Scientist: A tyrosine on one helix of the target, a SnoaL-like domain-containing protein, sits amid a site that also holds a tryptophan and several arginines.

The target sequence is: MDPLERLLAERACERLIIDFVHRLDLGEPGSVAELFTEDGVWEWPPPGGDGRRAEGREALRTYFGSRPADRLSRRVMSNILVTVTSPDTATATSYFTTYRVDGHEGDGQGPVPPGPPVQVGQYEDEFRRSAEGTWLAAGGARRRGSFGGPTPVVRAGTS

The starting minibinder, 65 residues long, is: SKELEQELKAISFYFIDEAEDIFEENGGRGKITEDDWRKMFKDPAFQKLFAAFLKKIAEVIKKYQ

Predicted structure:
Amino acid sequence: MDPLERLLAERACERLIIDFVHRLDLGEPGSVAELFTEDGVWEWPPPGGDGRRAEGREALRTYFGSRPADRLSRRVMSNILVTVTSPDTATATSYFTTYRVDGHEGDGQGPVPPGPPVQVGQYEDEFRRSAEGTWLAAGGARRRGSFGGPTPVVRAGTS
Amino acid sequence: SKELEQELKAISFYFIDEAEDIFEENGGRGKITEDDWRKMFKDPAFQKLFAAFLKKIAEVIKKYQ
Repeated sequence: MDPLERLLAERACERLIIDFVHRLDLGEPGSVAELFTEDGVWEWPPPGGDGRRAEGREALRTYFGSRPADRLSRRVMSNILVTVTSPDTATATSYFTTYRVDGHEGDGQGPVPPGPPVQVGQYEDEFRRSAEGTWLAAGGARRRGSFGGPTPVVRAGTS
Repeated sequence: SKELEQELKAISFYFIDEAEDIFEENGGRGKITEDDWRKMFKDPAFQKLFAAFLKKIAEVIKKYQ
């Protein structure tokens, strides 16, 4: 594969990952379905998940669109590693760190101060390039049981 | 209908995923047991999630009447 073509594929897939969290946090959450292929899948694989699969753009639109309107979140993506596996396929692993406030009471006073992160986890994604040359997500997965947020360190017998 | 079933399934998946988030945020690990569910029904965050879930279910059912 031509090195420039590979680099462009990597950047296109990385952009999809970033666009996904922008839509969740700043836009209409159900619109993330548009970043997927028509047969796109979101899943919760074992271990940690029970193997549930939401399949197709309409299922994805409904699942992600169920997010409450009064939730403020900032999902910070890090350690984004895209691997191009063929001219038309790629995979990625990325970490997410979520800061979230539910039931925001704002009346235009300004941003709510962030608390500690509520979650640290990872996504595993699959991408496919269409015949028109457009990269889309063919699958995404959320892993459970790897991270849940910082585990408190309890020290016995403080004097 | 097939469309109704698909939407109810998707809403249910969202509810389950969020319930698991609350469980883990409360220090839970592994599968949610019957006792864990009882405890979660006393949690205000879960109560809010459950109320929103019921409202969303009703809205979807109404859409297909």

How do they meet?

Colleague: The structures and all effects on binding here are computed predictions, not measurements. That tyrosine is target Tyr63, and Ala10, Phe13, Tyr14 and Asp17 of the binder's first helix gather around it. Asp17 also begins an acidic stretch, continuing through Glu18, Glu20, Asp21, Glu24 and Glu25, that pairs with target arginines. On the binder's third helix, Lys48 pairs with target Asp70.

Scientist: We compare each candidate with the working design, the best so far. What does Y14I/D17E do?

Colleague: It is predicted to destabilize the complex severely. Binder Tyr14 lies against target Tyr63, Ser66 and Arg67, while Asp17 hydrogen-bonds to target Trp44 and Tyr63 and pairs with Arg142 and Arg144. The candidate cannot be placed reliably. Losing the ring or lengthening the acid could each spoil the fit.

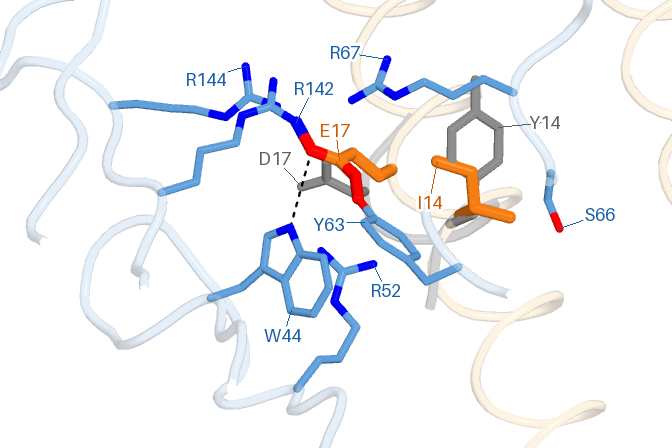
Y14I/D17E near target Trp44, Tyr63, Arg142 and Arg144, with old side chains gray, new ones orange and target residues blue. In every panel, a dashed line is a polar contact in that particular model; only those that persist from model to model count as bonds in the text.

Scientist: And A10V/Y14D?

Colleague: Strong destabilization is predicted again, with no dependable arrangement of the chains. Binder Ala10 normally nestles against target Ala59, Thr62 and Tyr63. Branched valine may fit poorly there, and aspartate cannot supply the broad surface of Tyr14, but their effects are inseparable.

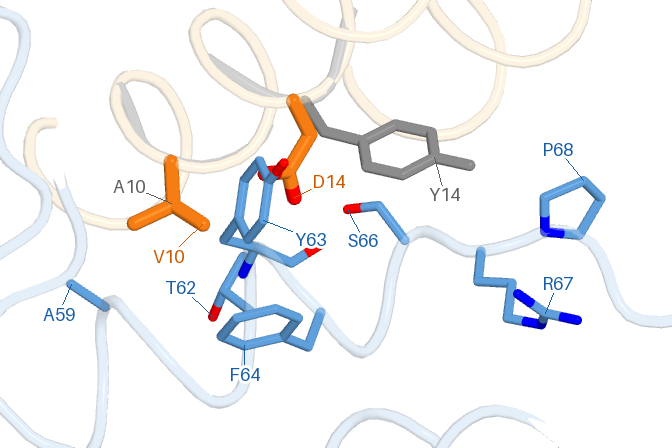
A10V/Y14D overlaid on the earlier pose, near target Ala59, Thr62, Tyr63 and Arg67.

Scientist: What about E7L?

Colleague: Predicted stability is essentially unchanged. Binder Glu7 only grazes target Thr62, whereas leucine rests against both Glu58 and Thr62. Contacts elsewhere come and go, with binder Phe13 leaving target Trp44 and Ala54, which may offset the new packing. We keep the starting design.

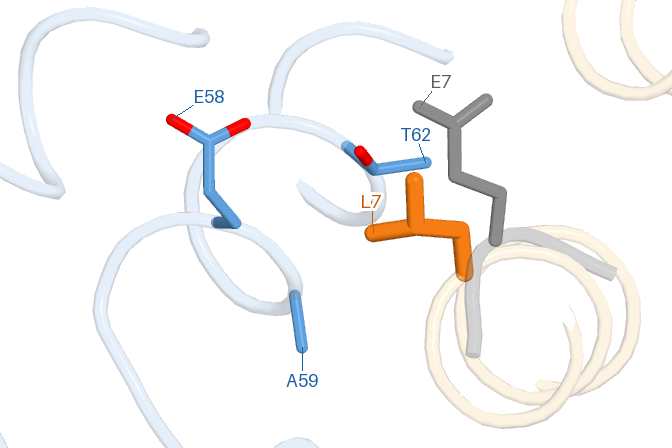
E7L beside target Glu58, Ala59 and Thr62.

Scientist: How does I11N/K48R fare?

Colleague: It is expected to destabilize the complex greatly. Binder Ile11 starts against target Thr62, and Lys48 in a salt bridge with target Asp70, but the candidate's contacts are too uncertain to read. Asparagine gives up hydrophobic surface and arginine reshapes a charge pair; either might matter.

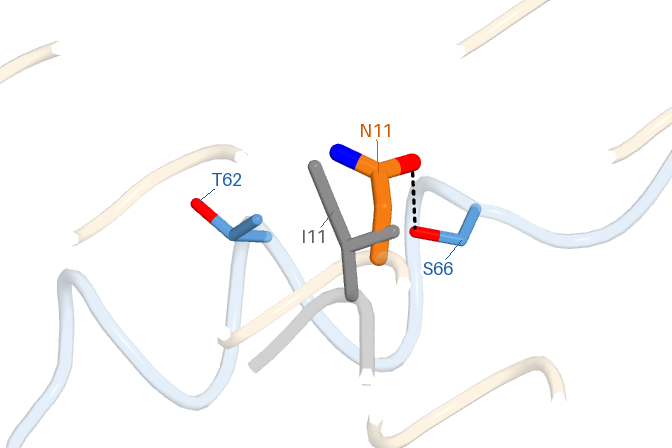
I11N beside target Thr62 and Ser66.

Scientist: What happens with E7A/E24N?

Colleague: This pair is predicted to stabilize the complex, and both substitutions enter the working design. Binder Ala7 grazes target Thr62 just as glutamate does. Asn24 trades a salt bridge with target Arg144 for faint contact with Gln119 and Arg144, while binder Phe13 gains a backbone hydrogen bond to target Arg52. These contacts don't clearly explain the gain.

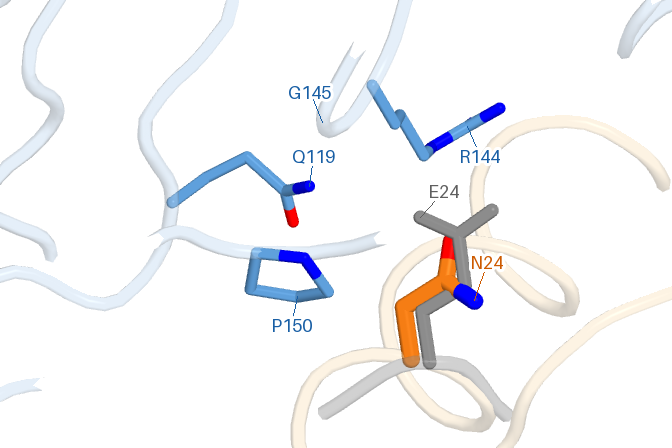
E24N near target Gln119 and Arg144.

Scientist: And R29N/K56Q?

Colleague: The prediction is a less stable complex. Binder position 29, in a loop, has no lasting target contact with either side chain. Gln56 hydrogen-bonds to target Ser66 where lysine leans against it, and binder Ile11 loses its packing with target Thr62. A new hydrogen bond evidently guarantees nothing.

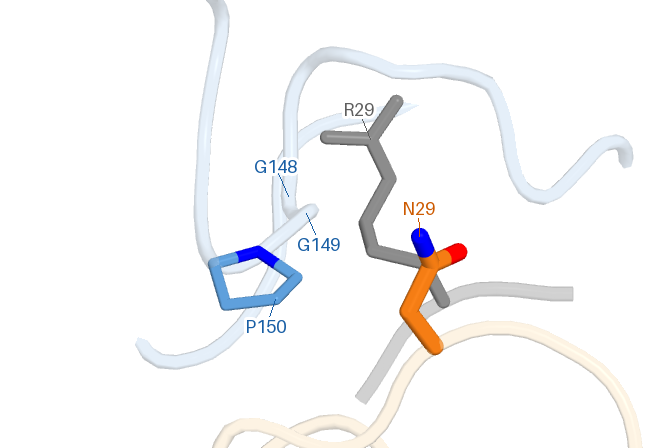
R29N with target Gly148, Gly149 and Pro150.

Scientist: What does A7E do?

Colleague: Restoring that glutamate is predicted to destabilize the complex sharply, so binder Ala7 matters, at least alongside Asn24. Both side chains merely brush target Thr62, which explains little. Repulsion from target Glu58 is conceivable, but leucine also removes the charge, without benefit in the starting design. Alanine's small size and preference for helices may count too.

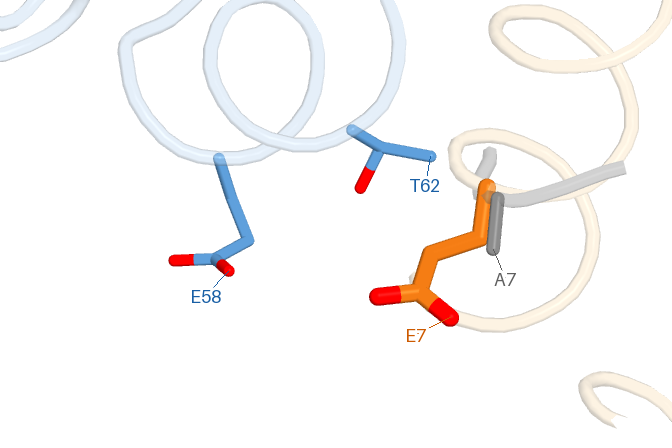
A7E near target Glu58 and Thr62.

Scientist: How about Y14F/A52N?

Colleague: Together they stabilize the modelled complex, and both are carried forward. Binder Phe14 keeps a ring against target Tyr63, Ser66 and Arg67, though it loses contact with Pro68 in this model. Asn52 just reaches that proline, where alanine makes no steady contact. The tyrosine hydroxyl looks dispensable, but neither substitution can take sole credit.

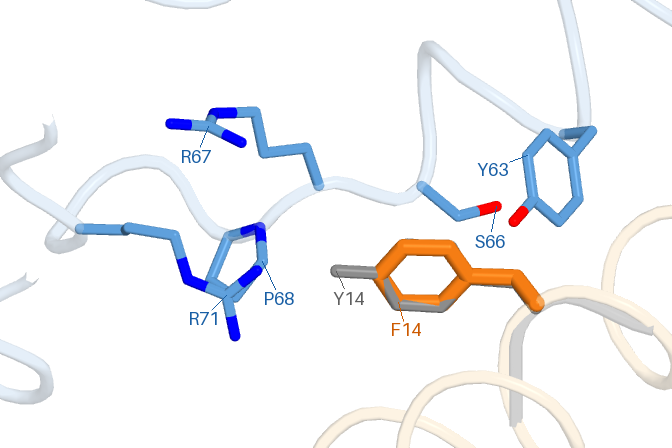
Y14F among target Tyr63, Ser66, Arg67 and Pro68.

Scientist: And A10M?

Colleague: It is predicted to stabilize the complex and joins the working design. Binder Met10 keeps alanine's contacts with target Ala59, Thr62 and Tyr63 and extends to Ala54, which binder Phe13 relinquishes. A flexible, nonpolar chain plausibly fills space between the target's helix and strand. Farther away, binder Glu25, Ala45 and Asn52 settle against target Val118, Asp102 and Pro68, respectively.

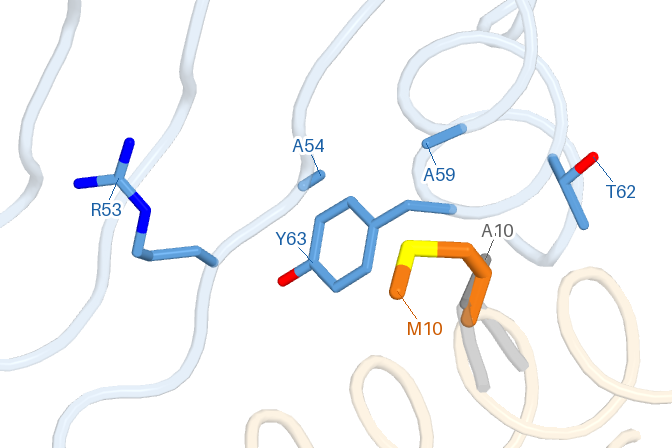
A10M among target Ala54, Ala59, Thr62 and Tyr63.

Scientist: What comes of E18Y/K48R?

Colleague: A large loss of stability is predicted, and no trustworthy pose emerges. The substitutions alter two salt bridges, binder Glu18 with target Arg71 and binder Lys48 with target Asp70. Tyrosine cannot replace the negative charge. K48R also appears in an earlier strongly destabilized model, but neither case isolates it.

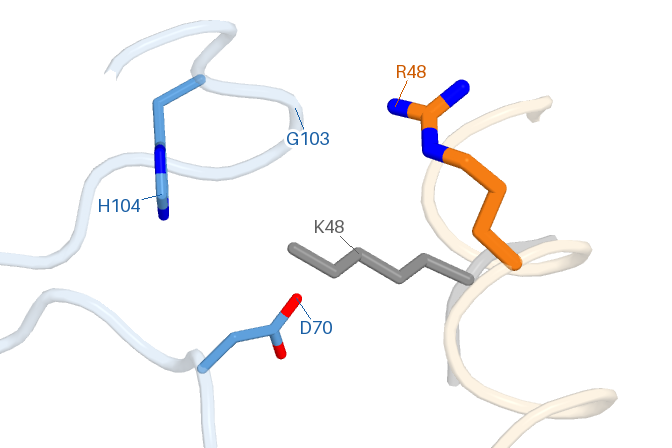
K48R overlaid on the earlier pose, near target Asp70, Gly103 and His104.

Scientist: What about K48S?

Colleague: The complex is predicted to be about as stable as before, so Lys48 stays. Serine gives up the salt bridge and only skims target Asp70 and Gly103, while binder Ala45 leaves target Asp102. That bridge seems to add little, perhaps because water competes well for its charges.

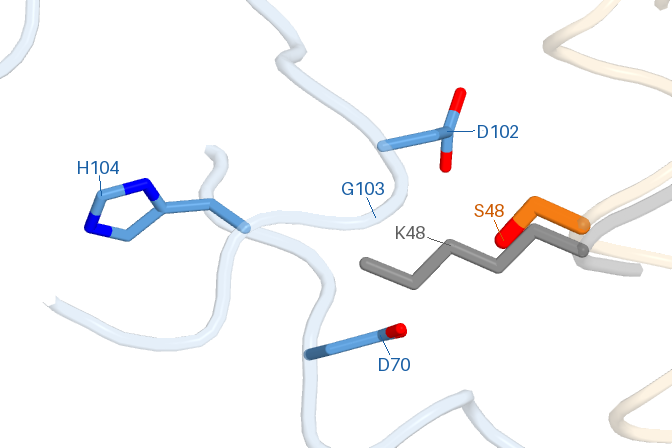
K48S near target Asp70, Asp102 and Gly103.

Scientist: And D17V?

Colleague: This one destabilizes the predicted complex. Binder Val17 still touches target Trp44, but loses aspartate's hydrogen bond to Tyr63 and its salt bridges to Arg142 and Arg144. Packing alone appears to be a poor replacement for that polar network.

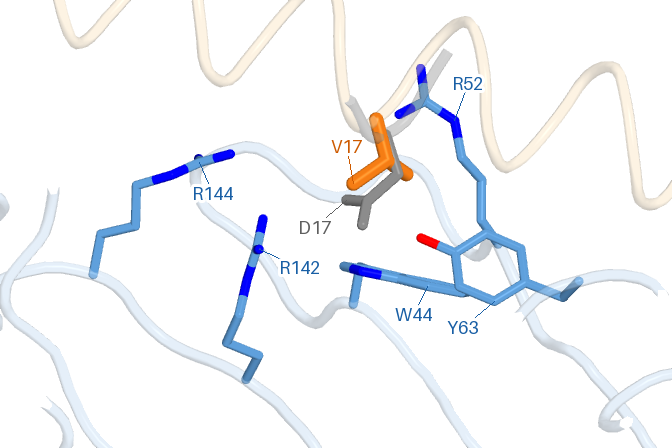
D17V among target Trp44, Tyr63, Arg142 and Arg144.

Scientist: How does K56I turn out?

Colleague: It is predicted to destabilize the complex. Binder Lys56 lies along target Ser66 and hydrogen-bonds to the backbone of Gly65; isoleucine keeps only the Ser66 contact. A long chain with a charged, hydrogen-donating tip may suit this spot, which would also fit the earlier candidate carrying glutamine.

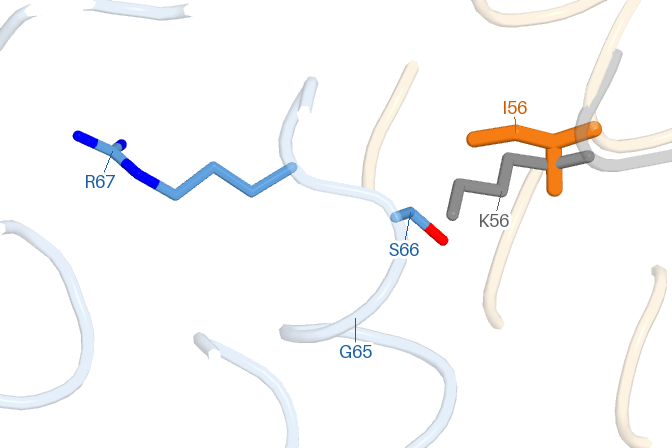
K56I beside target Gly65, Ser66 and Arg67.

Scientist: What is the effect of D21N?

Colleague: Computed stability falls. Binder Asp21 hydrogen-bonds to target Gln119 and forms salt bridges with Arg142 and Arg144. Asparagine hydrogen-bonds to Gln119 and Arg144 but cannot pair charges. Since the two side chains are so similar in shape, the negative charge is probably what counts.

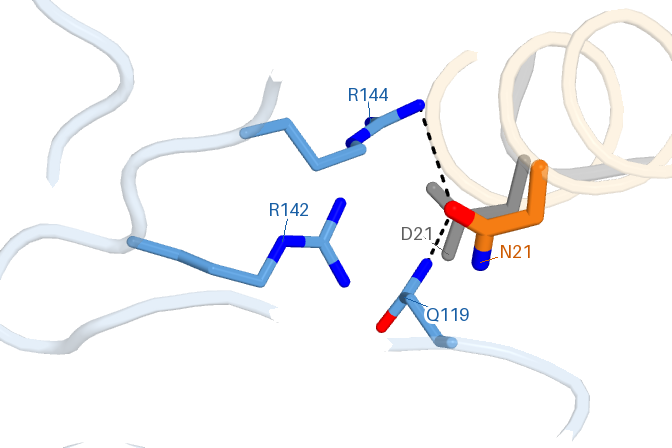
D21N near target Gln119, Arg142 and Arg144.

Scientist: And F14H?

Colleague: It is predicted to leave stability much the same, and Phe14 is retained. In the working design, that binder ring contacts target Tyr63, Ser66, Arg67 and Pro68. Histidine keeps all but the proline, suggesting that a flat ring serves here even when it is more polar.

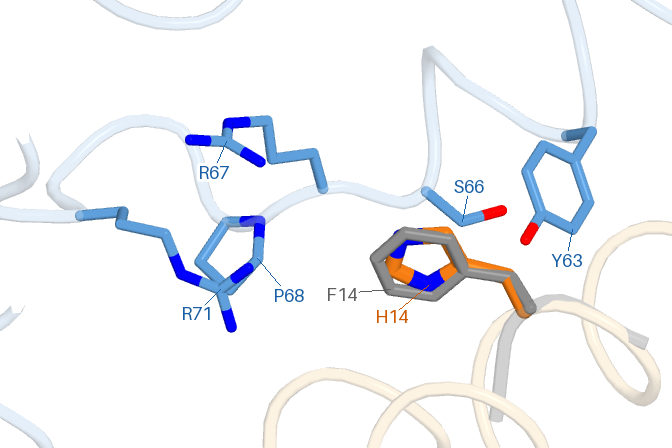
F14H among target Tyr63, Ser66, Arg67 and Pro68.

Scientist: What does D21S/E25T give?

Colleague: The pair is expected to destabilize the complex, and the binder shifts position. Its Ser21 hydrogen-bonds to target Gln119 and Arg144 without aspartate's salt bridges. Its Thr25 loses glutamate's bridge to target Arg100 and only brushes Val118, Val154 and Arg155. Poorer charge matching is a likely cause, though the share due to E25T is unknown.

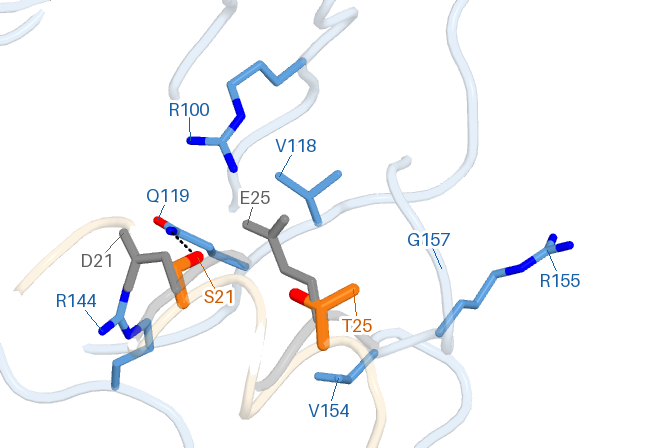
D21S/E25T near target Arg100, Val118, Gln119 and Arg144.

Scientist: How about A7G/F14R?

Colleague: Destabilization is predicted. Binder Arg14 keeps much of the ring's packing and hydrogen-bonds to the backbone of target Tyr63 and Phe64, but brings positive charge close to Arg67 and Arg71. Binder Gly7, like alanine, hardly meets target Thr62, and it may loosen its own helix. Either repulsion or flexibility could be responsible.

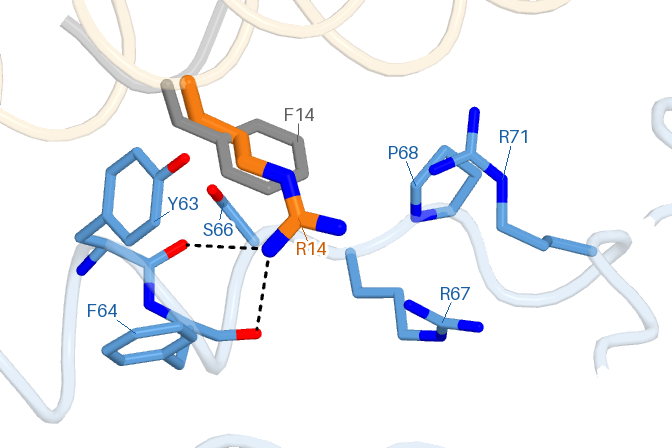
F14R among target Tyr63, Phe64, Arg67 and Arg71.

Scientist: And I11A/D21N?

Colleague: It is predicted to destabilize the complex severely. Binder Asn21 again has hydrogen bonds to target Gln119 and Arg144 but no salt bridges. The loss exceeds that from D21N alone, suggesting that binder Ile11 contributes. Its contacts don't show how, since isoleucine and alanine both only skim target Thr62 and Ser66.

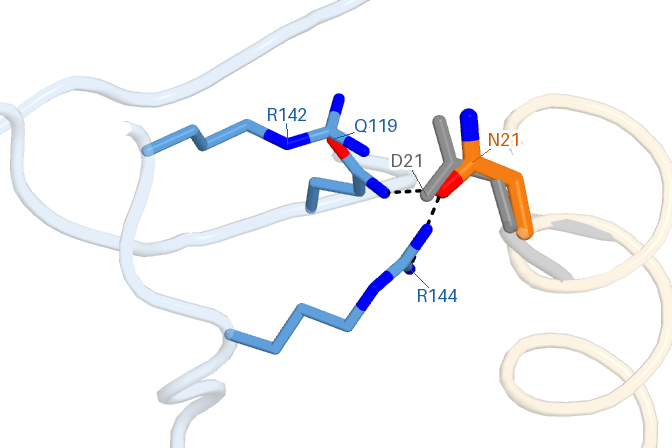
D21N beside target Gln119, Arg142 and Arg144.

Scientist: Which design is best overall?

Colleague: The one carrying E7A/A10M/Y14F/E24N/A52N. It is predicted to form a far more stable complex than the starting design, with a confidently modelled interface.

Its sequence is: SKELEQALKMISFFFIDEAEDIFNENGGRGKITEDDWRKMFKDPAFQKLFANFLKKIAEVIKKYQ

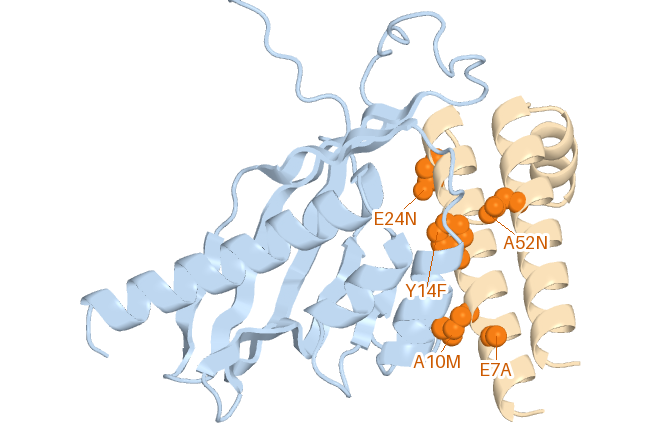
The whole final complex, with the target pale blue, the binder pale orange and side chains that differ from the start as orange spheres.

Scientist: So what does this target want from a binder?

Colleague: The predictions favor a helix with a nonpolar patch followed by an acidic one. Binder Met10, Phe13 and Phe14 surround target Tyr63, with a long, flexible hydrophobic chain preferred at 10 and an aromatic ring apparently suited to 14. Aspartates at binder positions 17 and 21 engage target Arg142 and Arg144, and neutralizing either costs predicted stability. Binder Glu18, Glu20 and Glu25 extend the charge pairing, although none is varied alone.

Around that core, the predictions favor alanine at binder position 7, lysine at 56 and probably isoleucine at 11, while the salt bridge from 48 looks optional. They argue against glutamate at 7 and isoleucine at 56 and, less firmly because the evidence comes from paired substitutions, against arginine at 48 or giving up the ring at 14.